The binder covered a surface of a GNAT family N-acetyltransferase from Macrococcus made up of several strands, their neighboring loops and one side of a helix. Aromatic and aliphatic side chains lay there among polar and charged ones.

Target sequence: MIHSKIKEFNKPNWGEWEEFNYHIKDGSIVIAGIVAESRYQTVEIEFLYVDNEYRKQGLAKQLLDYLEIVAKKQGMTSILVNTYSFQAPEFYLKMGYELLFKIEKAFGNVDQYYYRKQI

Starting sequence of the 93-residue minibinder: SLRIEPDGSESDRLEVRMAALIHQVRQMAEASEDSGEPIDEDDQEAIVVFMREHLPDFSDLLDELIDALESGNMSLAELVDAIKEIRERVMNQ

Computed backbone of the complex, before any changes:
């Protein structure tokens, strides 16, 4: 609700805004998901999640690859993501993302990483 | 087989965000159990930052959980259970 009102307020300043939200279920349970939205021709990933019991099956890669394909078809030219050290930041390097910068100890001992990929 | 599906509703988007939160808290709980050390203040703060950034629509409920966690009245395992209970109530409405 509040998220939707913020999006509507910002729409004139950021150009067309599209959501790129996908998930994977096992039965009725969500076990993986990606949430992203565009601003102009850049897609920003808010998070990418895979349930711990389903790791090492390539689900994060599948979600990210799917997002990249759909975003490219819709005219997006780059994907931006920030992630925290308690997540798996090295994953994005393996997926061909460029580390733009790292903020050490952005929140306590938690580092924050900014990655980008041209698509 | 497992298929990628678009989120069709705000309920789907919320479910994914809640599942991500549960996953993150569970990861931290597992790390604490493996080491035998209690969660440190920096990991606790990281959980709080994640909760406030990704679940702002539930900030009142999350504030109660955060207060209990920070005061030592709730473990990470209990936090996971509390978030699961909230998810079930929200998803079943």
């Amino acid at each position: 609700m509040i998220h939707s009102k913020i999006k509507e307020f910002n729409k004139p300043n950021w150009g067309e805004w599209e959501e790129f939200n996908y998930h994977i279920k096992d039965g009725s349970i969500v076990i993986a998901g990606i949430v992203a939205e565009s601003r102009y021709q850049t897609v920003e990933i808010e998070f990418l999640y895979v349930d711990n019991e389903y790791r090492k099956q390539g689900l994060a890669k599948q979600l990210l690859d799917y997002l990249e394909i759909v975003a490219k078809k819709q005219g997006m030219t780059s994907i931006l993501v920030n992630t925290y050290s308690f997540q798996a930041p090295e994953f994005y390097l393996k997926m061909g993302y460029e580390l733009l910068f790292k903020i050490e100890k952005a929140f306590g001992n938690v580092d924050q990483y900014y990655y980008r990929k041209q698509i | 087989s497992l298929r990628i599906e678009p989120d069709g509703s705000e309920s789907d988007r919320l479910e994914v965000r809640m599942a991500a939160l549960i996953h993150q808290v569970r990861q931290m709980a597992e790390a604490s159990e493996d080491s035998g050390e209690p969660i440190d203040e920096d990991d606790q703060e990281a959980i709080v930052v994640f909760m406030r950034e990704h679940l702002p629509d539930f900030s009142d409920l999350l504030d109660e959980l955060i207060d209990a966690l920070e005061s030592g009245n709730m473990s990470l395992a209990e936090l996971v259970d509390a978030i699961k209970e909230i998810r079930e109530r929200v998803m079943n409405q």

All structures and binding outcomes here were computed, and none was checked by experiment. Each design mutated the parent sequence, meaning the best binder found up to that point.

## Design 1: Glu5Arg and Ala46Leu

Next to the starting sequence, the Glu5Arg and Ala46Leu variant was predicted to bind better. Where the starting binder could not be placed reliably, loop residue Arg5 now paired its backbone with target His23. In helix 2, Leu46 nestled against target Tyr84, Phe86 and Phe107, a natural home for a larger hydrophobic side chain. Both mutations were carried forward, their separate contributions unknown.

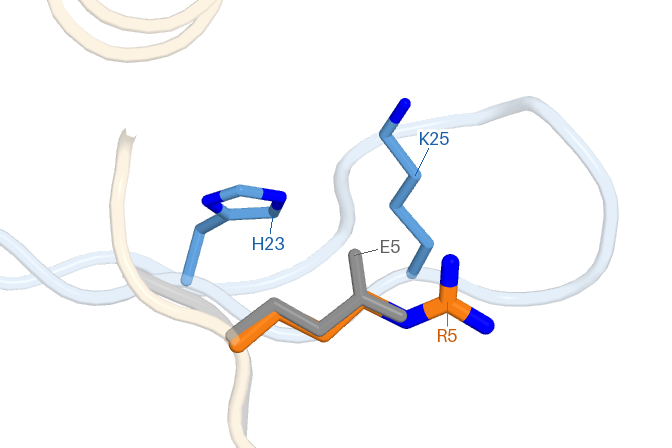
Glu5Arg beside target His23 and Lys25, with the old side chain gray, the new one orange and target residues blue. The close-ups each come from a single predicted structure, whose polar contacts are dashed; the text counts only contacts that most of the models share.

## Design 2: Asp12Asn and Ala31Ser

Asp12Asn with Ala31Ser made predicted binding deteriorate. In the parent's helix 1, Asp12 had rested on target His23 and Ala31 had grazed target Phe86. The variant had no dependable binding arrangement, and either mutation could have been responsible.

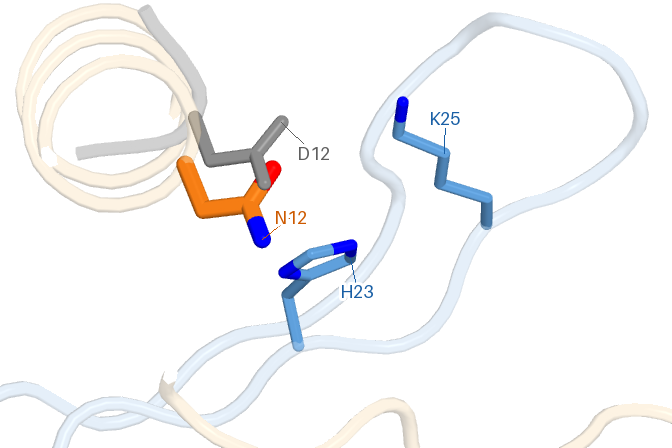
Asp12Asn with target His23 and Lys25.

## Design 3: His23Asn

The His23Asn variant was expected to bind about as well as the parent. This helix 1 position still lay against target Tyr49 and hydrogen-bonded to target Asn52, now through that residue's backbone. Asparagine apparently filled the same role, but was not adopted.

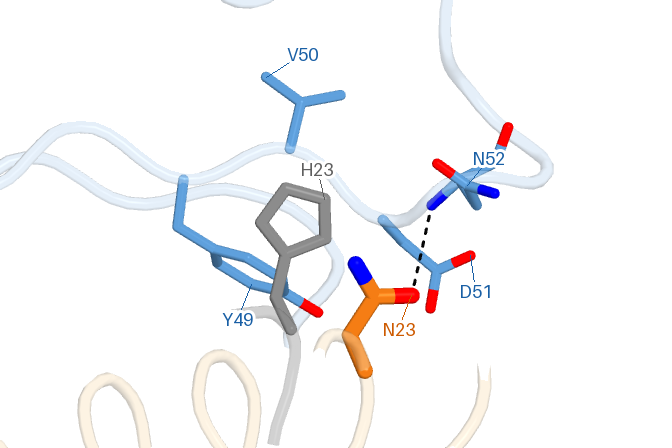
Binder mutation His23Asn with target Tyr49, Val50, Asp51 and Asn52.

## Design 4: Asp12Gly

After Asp12Gly, the binder was predicted to hold the target more loosely than the parent did. Glycine removed the side chain that had touched target His23, and placement became uncertain. Both replacements of Asp12 had erased a negative charge near target Lys25, suggesting that the charge helped.

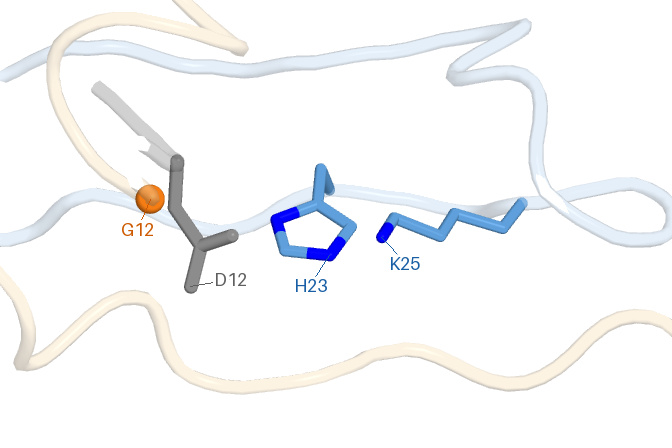
Asp12Gly with target His23 and Lys25.

## Design 5: Ala20Gly

With Ala20Gly in place, modelled binding was stronger than for the parent. Alanine in helix 1 had pressed against target Phe47 and Tyr49, which glycine only brushed, while binder Glu45 and Val49 gained contact with target Phe107. Losing a methyl group may have let the helices settle more favorably. Gly20 joined the parent sequence.

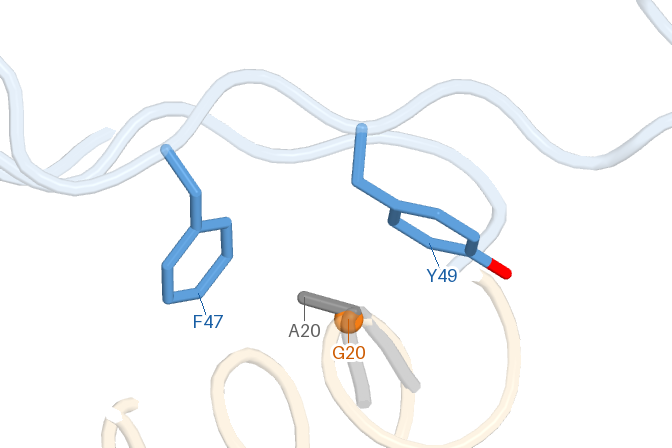
Ala20Gly with target Phe47 and Tyr49.

## Design 6: Arg5Asn

Arg5Asn left predicted binding essentially unchanged. Asparagine preserved the loop's backbone hydrogen bonds to target His23, which need no particular side chain. Removing the positive charge near target Lys25 brought no net benefit, and Arg5 stayed.

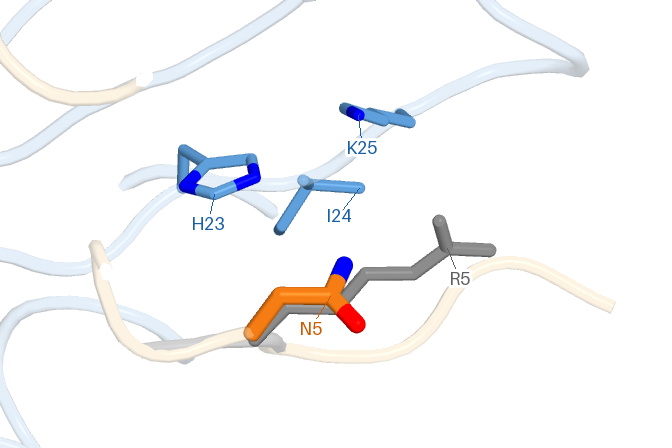
Arg5Asn with target His23, Ile24 and Lys25.

## Design 7: Leu2Ile

Compared with the parent, the Leu2Ile variant was predicted to bind far worse. Loop residue Leu2 had reached target Ile24, Asp26 and Ile31, whereas isoleucine reached only Ile24, and some helix 1 contacts also vanished. Isoleucine branches closer to the backbone, so shape seemed to matter beyond hydrophobicity.

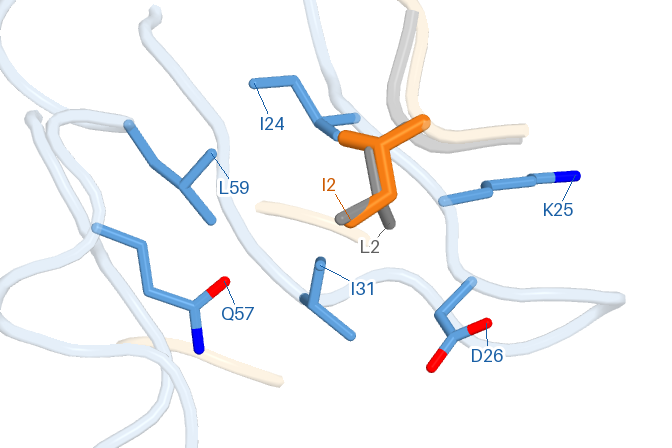
Leu2Ile with target residues including Ile24, Asp26 and Ile31.

## Design 8: Arg3Tyr

Arg3Tyr weakened computed binding relative to the parent. Arginine in this loop had only skimmed target His23, Ile24 and Lys25, and tyrosine still skimmed the first two. Such faint contacts did not explain the decline.

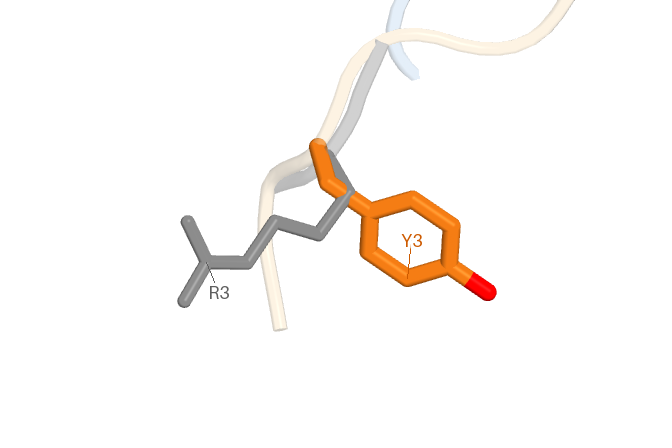
Arg3Tyr, with no target residue near enough to draw.

## Design 9: Arg17Ser

The Arg17Ser variant was expected to bind far worse than the parent. From helix 1, Arg17 had formed a salt bridge with target Glu46 and leaned on target Phe47. Serine offered neither the charge nor the reach, plausibly why no reliable complex emerged.

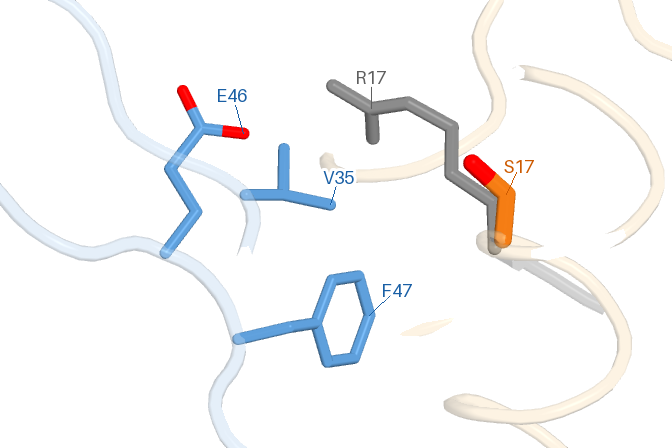
Arg17Ser with target Val35, Glu46 and Phe47.

## Design 10: Arg5Glu and His54Lys

After Arg5Glu and His54Lys, the modelled grip was looser than the parent's. Glu5 kept the backbone bonds to target His23, and Lys54 in helix 2 stayed on target Phe47 while adding a salt bridge to target Glu46. However, binder Glu45 and Val49 lost target Phe107. A new salt bridge thus did not guarantee a gain, though neither mutation could be blamed alone.

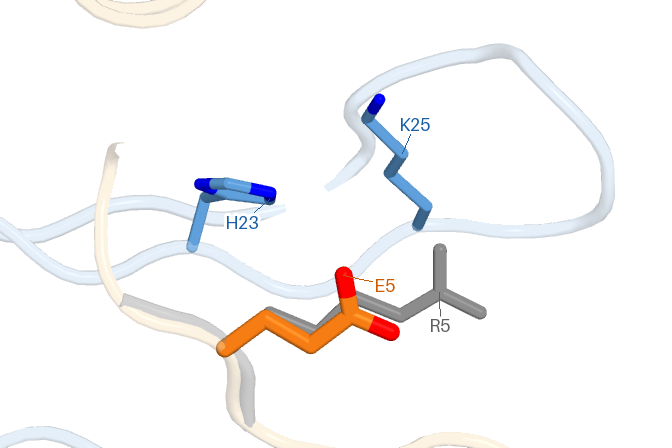
Arg5Glu with target His23 and Lys25.

## Design 11: Arg5Lys

With Arg5Lys in place, predicted binding was weaker than for the parent. Lysine retained the positive charge and the contacts with target His23, and binder Val16 gained target Gly33. The contacts gave no clear reason why lysine fared poorly where asparagine was tolerated.

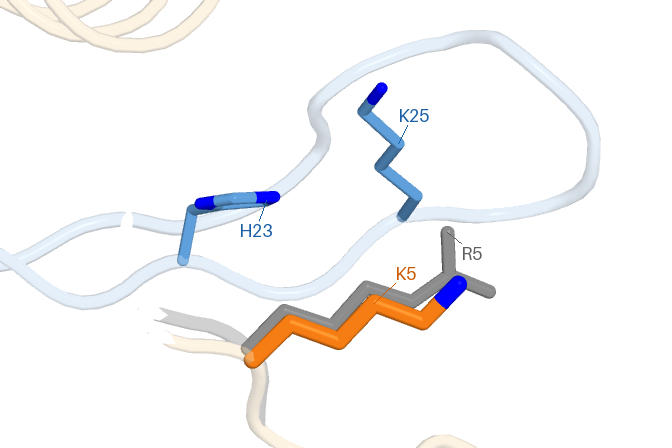
Arg5Lys with target His23 and Lys25.

## Design 12: Asp7Val

Asp7Val pushed predicted binding upward. Valine maintained the loop's backbone pairing with target Asn21 and its packing against Asn21 and Tyr22, and exchanged a hydrogen bond to target His23 for packing, although binder Arg5 lost some contact there. Valine favors extended backbones, which may have suited lying alongside a target strand. Val7 was carried forward.

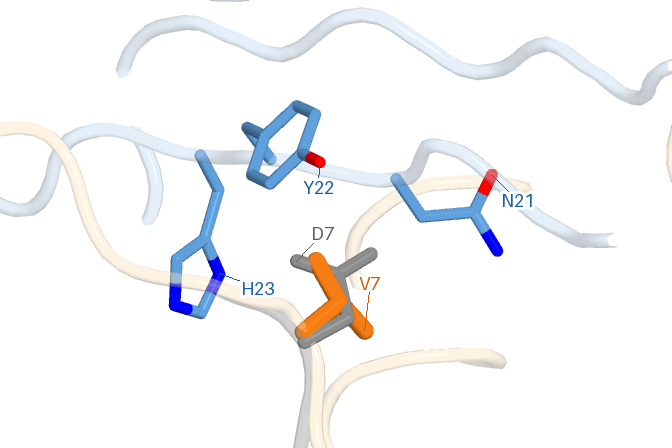
Asp7Val with target Asn21, Tyr22 and His23.

## Design 13: Glu15Phe

Next to the parent, the Glu15Phe variant was predicted to bind far worse. Glu15 in helix 1 had lain against target Val30, and with phenylalanine the binder could no longer be positioned confidently. The rigid ring may have fitted poorly, or the lost charge may have mattered.

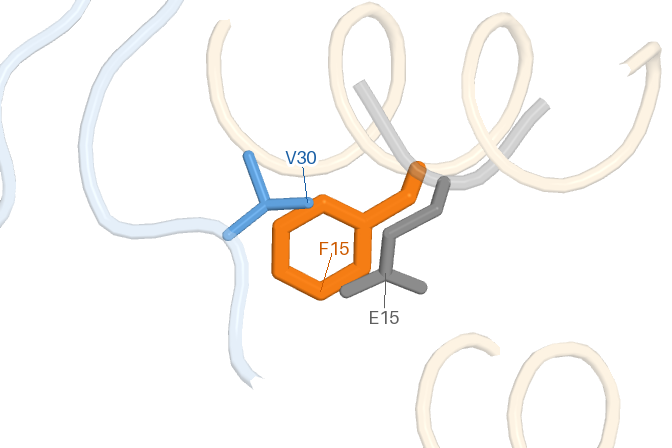
Glu15Phe with target Val30.

## Design 14: Gln27Gly

Gln27Gly caused computed binding to deteriorate sharply. Gln27 in helix 1 had packed against target Phe86 and hydrogen-bonded to target Gln87, while glycine hardly reached Phe86. Helix 2 also lost contacts with target Phe86, Phe107 and Gly108, suggesting that glutamine helped seat both helices.

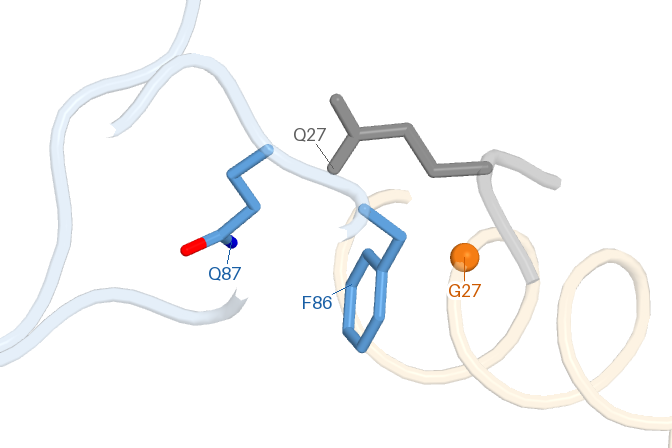
Gln27Gly with target Phe86 and Gln87.

## Design 15: Arg87Tyr

The Arg87Tyr variant was expected to bind better than the parent. Neither side chain at this helix 4 position made lasting contact with the target, and binder Val16 lost its packing against target His23, Val30 and Phe47. The contacts left the gain unexplained, but Tyr87 entered the parent sequence.

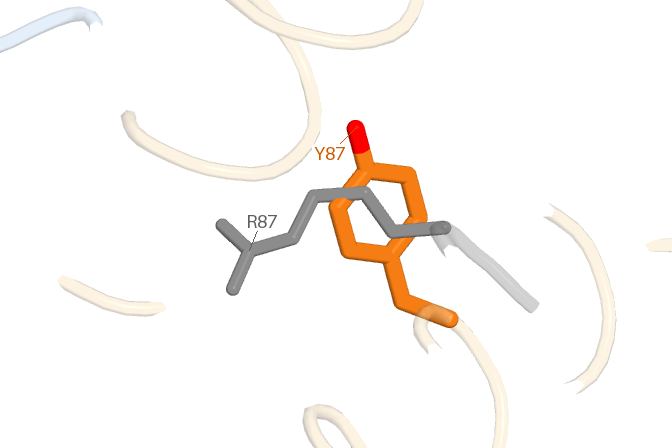
Arg87Tyr, with no target residue near enough to draw.

## Design 16: Val48Arg and His54Met

After Val48Arg and His54Met, the binder was predicted to hold on far more loosely than the parent. Within helix 2, position 48 still lacked steady target contact, and methionine touched target Phe47 as histidine had. Binder Val16 regained its contacts, but Gln27 lost its hydrogen bond to target Gln87. That loss may have contributed, though it could not be traced to one mutation.

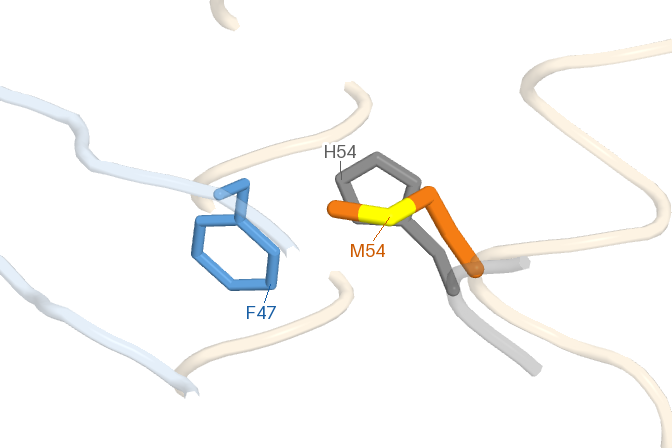
His54Met with target Phe47.

## Design 17: Met91Asn

With Met91Asn in place, modelled binding was weaker than for the parent. Neither residue at this helix 4 position consistently touched the target, so the contacts offered no explanation. Asparagine's lower helix propensity was one possible cause.

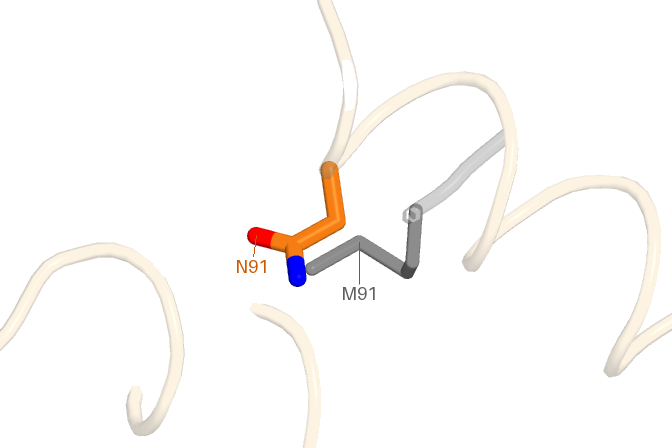
Met91Asn, with the old binder laid onto the new pose and no target residue near enough to draw.

## The resulting binder

The best sequence was design 15, combining Glu5Arg, Asp7Val, Ala20Gly, Ala46Leu and Arg87Tyr. It had a confidently modelled interface and was predicted to bind far better than the start.

Final sequence: SLRIRPVGSESDRLEVRMAGLIHQVRQMAEASEDSGEPIDEDDQELIVVFMREHLPDFSDLLDELIDALESGNMSLAELVDAIKEIYERVMNQ

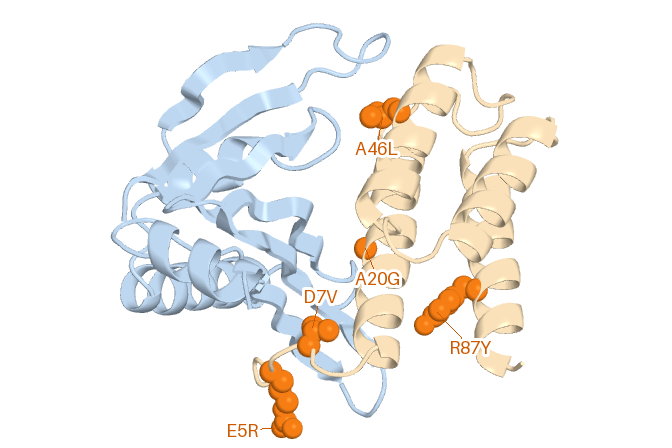
The final complex, with the target pale blue, the binder pale orange and side chains that differ from the start as orange spheres.

## What the predictions favored

In the binder's opening loop, the predictions favored backbone pairing from positions 5 and 7 to target His23 and Asn21. Position 5 accepted arginine or asparagine, while Leu2, Ile4 and Val7 supplied hydrophobic packing.

Helix 1 did best with acidic Asp12 near target Lys25, Glu15 against target Val30, and long, basic Arg17 by target Glu46 and Phe47, although the Glu46 salt bridge was absent from the final model. It also favored tiny Gly20, histidine or asparagine at 23 against target Tyr49, and Gln27 spanning target Phe86 and Gln87. In helix 2, hydrophobic Leu46, Val49 and Phe50 covered the target's aromatic patch of Tyr84, Phe86 and Phe107. Away from the interface, Tyr87 and Met91 were preferred for unclear reasons.

The changes to avoid, on these predictions, were isoleucine at 2, aromatic replacements at 3 or 15, lysine at 5, asparagine at 91, and trimming the polar side chains at 12, 17 or 27.